The target is a bacterial DNA polymerase subunit beta, possibly just one domain of it.

Target sequence: MEQIQEFCQRWQVTEFALFGSVLRDDFRTDSDIDILITFSPTAKRGLTETLQMRDELQAIFNRPVDLIVKAAIERSENWLRRKNILESAQVIYAA

Starting minibinder sequence: GPEEEEAERMYREHLDLMDKLEAKGFPREDADRKRRYAERYRDAGDGDYAEMLVLNARYMLRNIQ

Folding the sequences together gives this model.
């Protein structure tokens, strides 16, 4: 938890949530951890930053990590899918 | 059926998006992992998660400059 809080403060992440395999039949001990993040409006969000963040999280969790940006999900025109995905997430850090 | 057809279309779109991201420097190992994940959700019939993967890939592609 402290590592996640430090990570979020450094990268300007305002919400950090887990989701994915608990809601799916395909979770294995070697599966990716799916992470849903929300950035501060002023945060940089390029490819380089995303890969560095992923690498840092993989070191924290000791397994592959897949980063999903909440703003991307919010662009869905399918309100039911947006709701289903966002409500299934377990928030573990919020600024 | 119609749900399976939609899942297949989203899977194919995700494959195209991974190719484009790789062309812009996204690492192949990471793209391959996402391709395997997308395949699993297609096979499971999980349209919500399949759309999520497509939406995220589109977002990444828009924001790489």
């Amino acid at each position: 938890m402290e590592q996640i809080q430090e990570f979020c403060q450094r990268w300007q992440v305002t919400e950090f949530a887990l989701f994915g395999s608990v809601l799916r039949d395909d979770f294995r001990t070697d599966s990716d951890i799916d992470i849903l993040i929300t950035f501060s409006p002023t945060a940089k969000r390029g490819l380089t930053e995303t890969l560095q963040m992923r690498d840092e999280l993989q070191a924290i969790f000791n397994r592959p990590v897949d980063l999903i940006v909440k703003a991307a999900i919010e662009r869905s025109e399918n309100w039911l899918r947006r709701k289903n995905i966002l409500e299934s997430a377990q928030v573990i850090y919020a600024a | 059926g119609p749900e399976e057809e939609e899942a297949e279309r989203m899977y194919r779109e995700h494959l195209d998006l991974m190719d484009k991201l790789e062309a812009k420097g996204f690492p192949r190992e990471d793209a391959d992992r996402k391709r395997r994940y997308a395949e699993r959700y297609r096979d499971a019939g999980d349209g919500d998660y399949a759309e999520m993967l497509v939406l995220n890939a589109r977002y990444m592609l828009r924001n790489i400059q």

Nothing here was measured: all structures and effects on binding are a model's predictions.

What does F26W, a larger aromatic ring in a binder loop, do to the starting design, our first reference? It is expected to leave affinity about the same. F26 rests against target L47 and L51, and tryptophan also reaches target T50. The extra contact brings no evident benefit, so F26 stays.

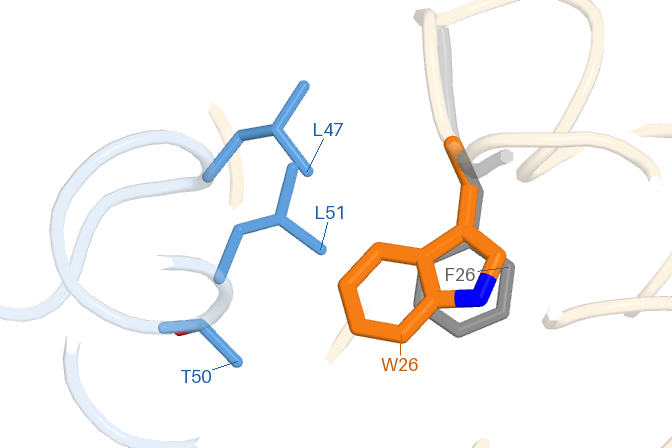
F26W beside target L47, T50 and L51, with the old side chain in gray, the new one in orange and target residues in blue. Throughout, dashed lines are the polar contacts of just the one model drawn; the text follows the consensus of the predictions, so the two can differ.

Does reversing a charge in the binder's third helix with R62E help? Little change in affinity is expected. R62 lies against the similarly charged target R75, and glutamate turns that pairing into a salt bridge. Meanwhile, binder D48 loses its hydrogen bond to target N84. The swap is not kept.

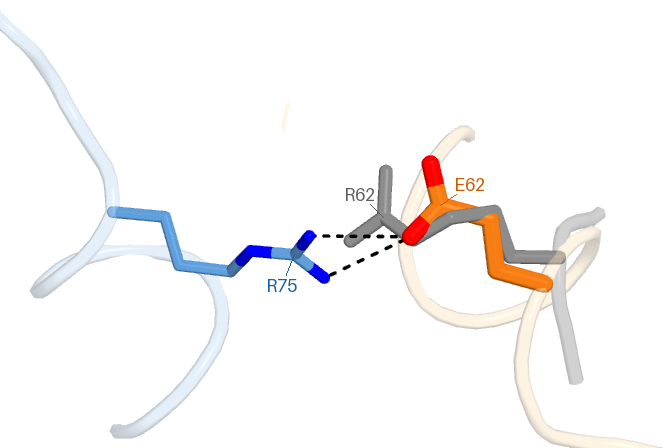
R62E with target R75.

What if D48L puts a hydrophobic side chain on the same helix? This is expected to reduce affinity. D48 touches target R81 and I85, forming a salt bridge with R81 and a hydrogen bond with target N84. Leucine can make neither polar interaction, a plausible cause, although its own placement is too uncertain to interpret.

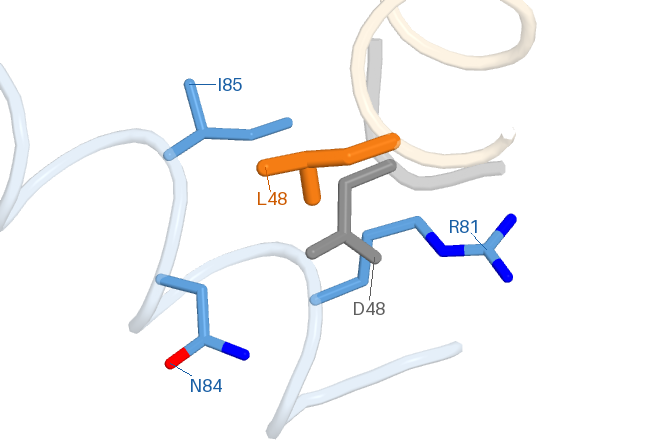
D48L with target R81, N84 and I85.

How does Y37N, in the second helix, fare? Predicted affinity stays near that of the reference. Tyrosine lies against target D32 and D34 and hydrogen-bonds to D34, while the smaller asparagine bonds to target D66. One hold on this acidic patch may simply substitute for another.

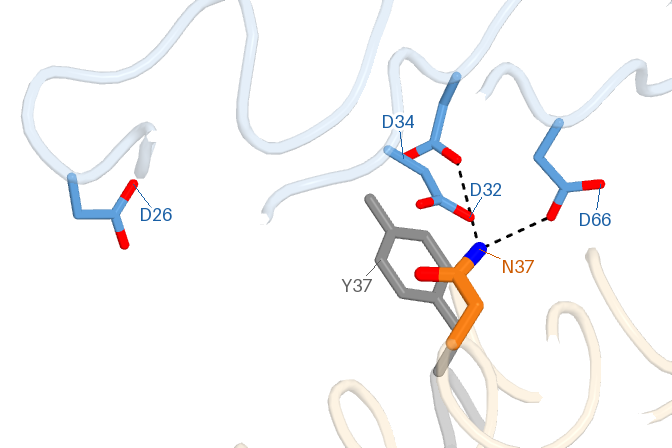
Y37N with target D26, D32, D34 and D66.

What about E6R, a charge reversal in the first helix? It is expected to make little difference to affinity. The salt bridge from E6 to target R81 disappears, the arginine sits near positive target R82, and binder D48 loses its contacts with target R81 and N84. The contacts do not explain why this is tolerated.

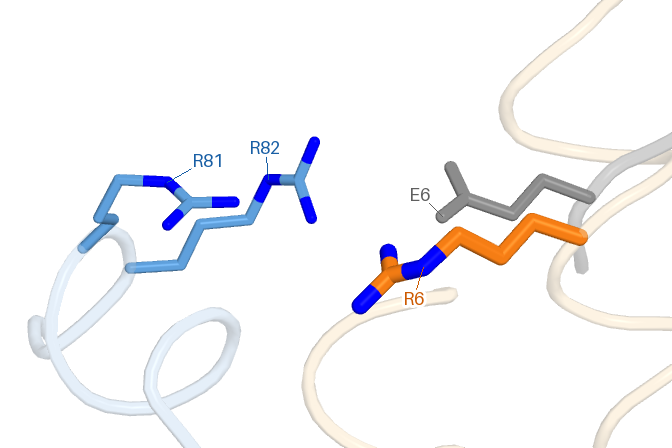
E6R with target R81 and R82.

What happens when Y37K/Y49R replaces tyrosines on the second and third helices with basic residues? The pair is expected to enhance affinity, and this variant becomes the reference. K37 forms salt bridges with target D32, D34 and D66. Position 49 gives up contact with target F19 and G20 and a hydrogen bond to D34, and now leans on target I85, near the positive target R24. Matching lysine to an acidic cluster is an appealing explanation, but neither swap was tried alone.

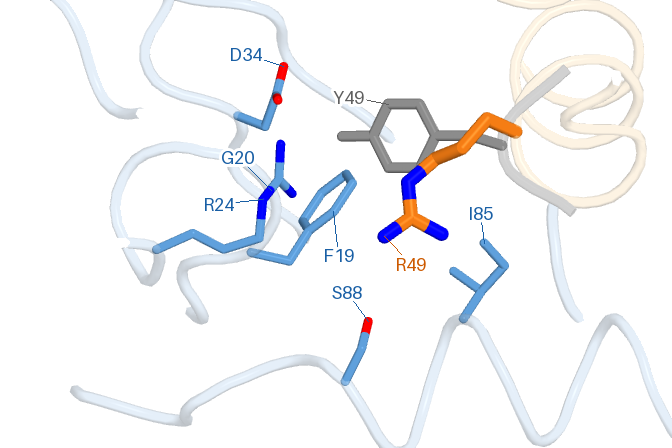
Y49R with target F19, G20, R24, D34, I85 and S88.

Would N56L/Y59W, adding hydrophobic bulk to the third helix, improve on that? No, it is expected to reduce affinity. N56 hydrogen-bonds to the backbone of target L67 and V69, whereas leucine retains only the contact with target I68. W59 still meets target V69 and A72 and adds F39, but touches target R45 without tyrosine's hydrogen bond. Salt bridges elsewhere also break. Added packing probably fails to repay the lost polar bonds, though the blame cannot be divided between the swaps.

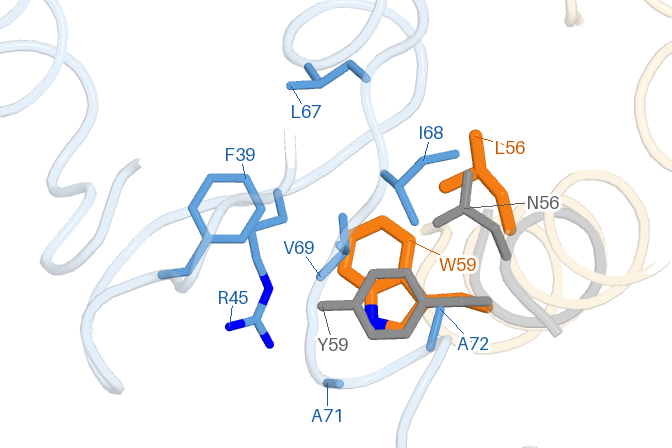
N56L/Y59W with target F39, R45, L67, I68, V69 and A72.

Does R62E behave differently with K37 and R49 in place? Again, affinity is expected to hold roughly steady. The salt bridge to target R75 forms as before, and binder Y59 gains contact with target A71 and R75. The charge at position 62 seems to matter little, and R62 remains.

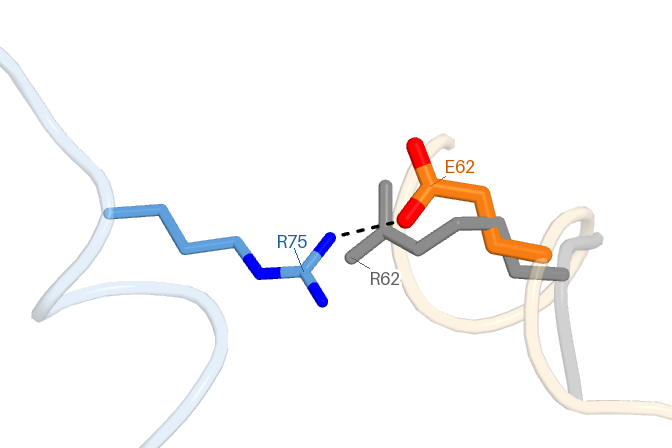
R62E beside target R75.

Can the third helix take a polar residue through L55N? The swap is expected to reduce affinity. L55 nestles against target I73 and S76, while asparagine only grazes target A72 and S76. Losing nonpolar contact with I73 is the likely cost.

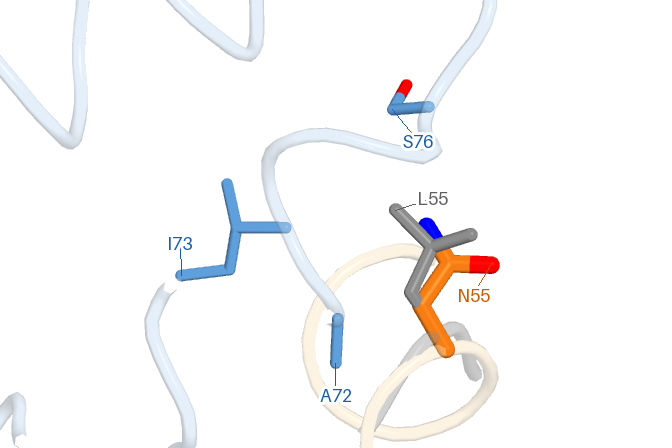
L55N with target A72, I73 and S76.

How about D48Q, which removes a charge but stays polar? Affinity is expected to drop. Glutamine preserves the contacts with target R81 and I85 and the hydrogen bond to N84, but not the salt bridge to R81. Together with D48L, this suggests that the negative charge matters, although the E6R variant lost the same bridge without evident harm.

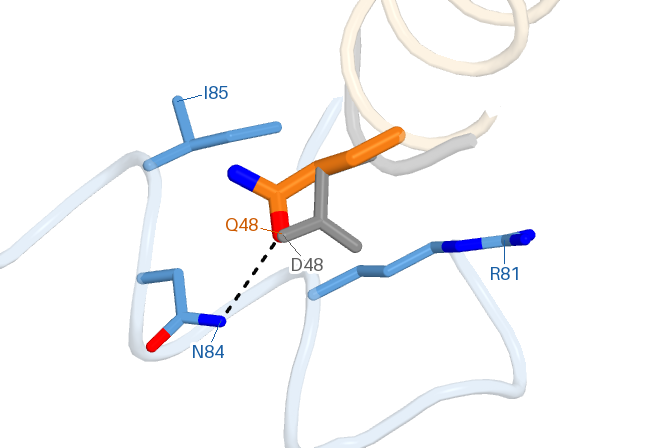
D48Q with target R81, N84 and I85.

Does giving a loop glycine a side chain, with G25N, matter? The expected effect on affinity is negligible. Either residue merely brushes target L47, so the interface is much the same and the reference stands.

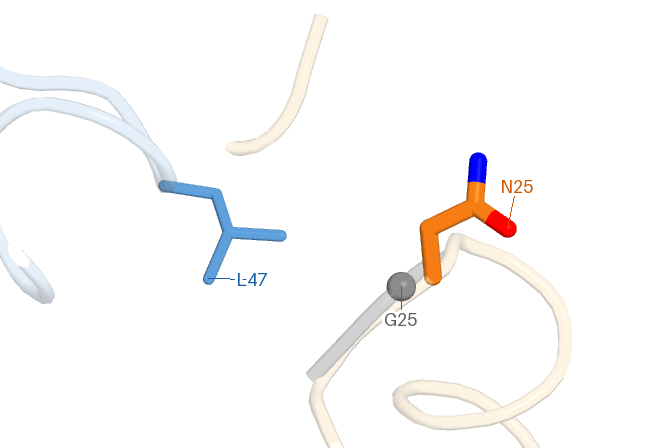
G25N with target L47.

What comes of trimming the end of the third helix with I64A? This is expected to enhance affinity, and it is carried forward. Alanine touches target L47 just as isoleucine does, and binder L21 now reaches that leucine too. The smaller side chain may let the target's leucine settle more snugly into the binder.

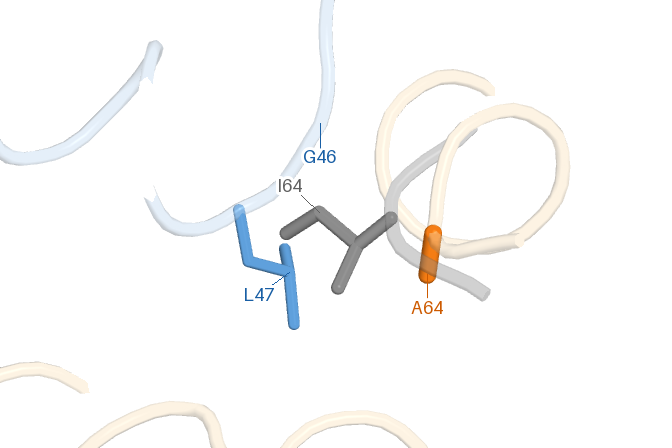
I64A with target G46 and L47.

What if L21R/L53K makes leucines on the first and third helices basic? The variant is expected to reduce affinity sharply. R21 still meets target L47, and K53 forms a salt bridge with target D66, which L53 hardly reaches. However, binder P27 and L55 lose contact with target L51 and I73, respectively, and binder K34 ends up near positive target R54. Charge beside a hydrophobic patch, or disturbed packing between the binder's helices, could be responsible, but neither swap is isolated.

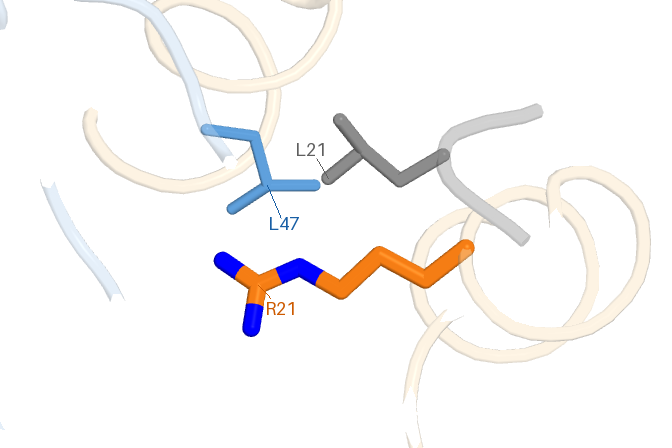
L21R with target L47.

How does G47L, in the binder's third helix, compare with the reference? It is expected to enhance affinity and becomes the new reference. The glycine backbone hydrogen-bonds to target R81, whereas leucine only skims that residue, so direct contacts do not account for the gain. Binder R49 does move out of range of target R24, which may ease repulsion.

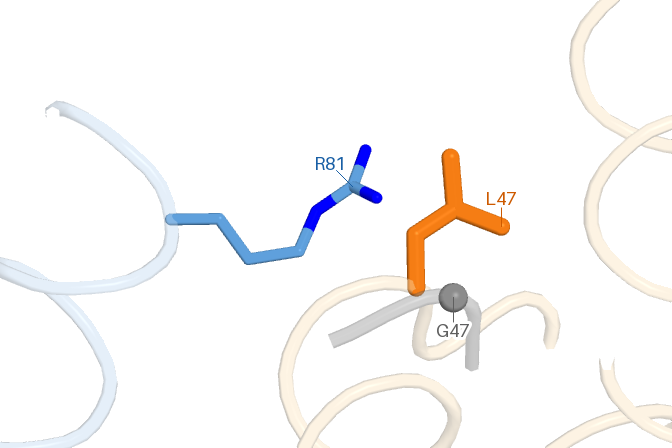
Binder G47L with target R81.

Would an aromatic ring suit the same helix, as in E51F? A large reduction in affinity is expected. E51 hydrogen-bonds to target S76 and forms a salt bridge with target R81. Phenylalanine lies against target S76, N78 and R81 but supplies neither bond, and binder D48 also loses its packing against R81. This polar site appears to need more than surface coverage.

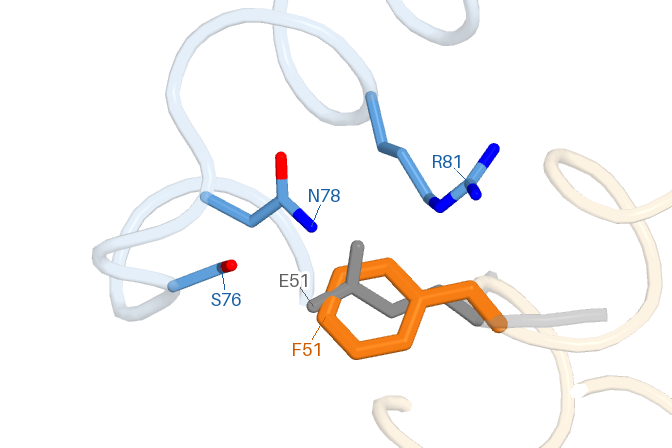
E51F with target S76, N78 and R81.

Is valine interchangeable with the binder's new leucine, as in L47V? This swap is expected to reduce affinity greatly. Both residues scarcely reach target R81, so their contacts offer no explanation. Valine branches close to the backbone and, like glycine, favors helices less than leucine does, which could explain why leucine beats both. Binder R49 also returns to the vicinity of target R24.

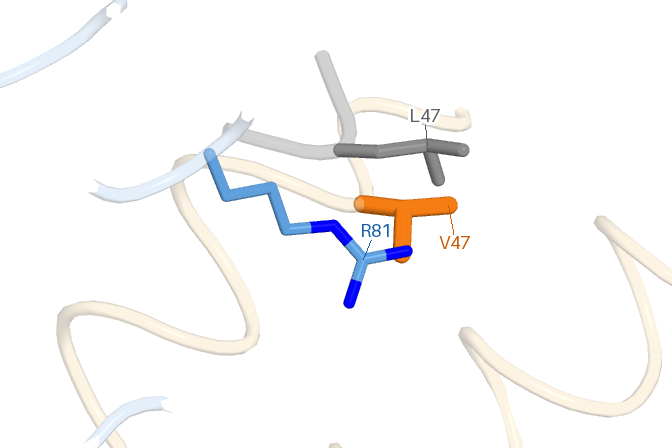
Binder L47V with target R81.

The best design overall carries Y37K/G47L/Y49R/I64A. Its interface is modelled with confidence, and the swaps together are expected to enhance affinity greatly over the start.

Final sequence: GPEEEEAERMYREHLDLMDKLEAKGFPREDADRKRRKAERYRDAGDLDRAEMLVLNARYMLRNAQ

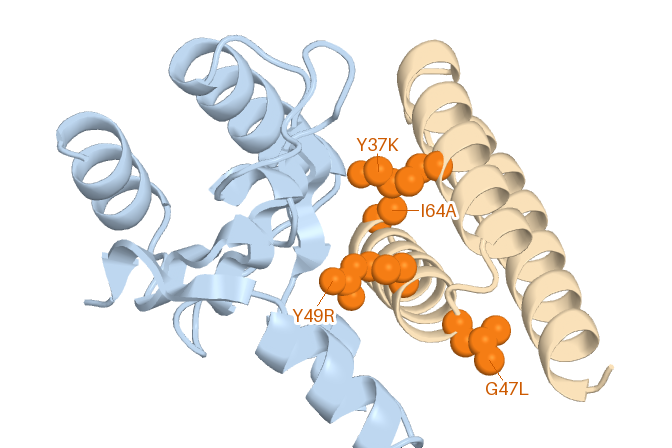
The whole final complex, with the target in pale blue, the binder in pale orange and side chains that differ from the start as orange spheres.

The predictions favor a binder that answers each patch of this target with matching chemistry. Acidic side chains at binder positions 48 and 51 face target R81 and hydrogen-bond to its polar neighbors. Lysine at 37, favored in combination with arginine at 49, meets the acidic cluster of target D32, D34 and D66. Leucine at 55 covers target I73, alongside binder M52, which contacts the surrounding hydrophobic surface but was never varied. Asparagine at 56 bonds to the target backbone and is best kept together with tyrosine at 59. Around target L47 and L51, the favored arrangement is nonpolar, with binder L21, F26 and P27 and a small alanine at 64. Binder position 47 prefers leucine, possibly for the sake of its helix.

The predictions argue against neutralizing binder position 48 or 51, making 55 polar, placing valine at 47, or using either N56L/Y59W or L21R/L53K. A larger ring at 26 or an acid at 62 adds interactions in the model but no clear predicted affinity.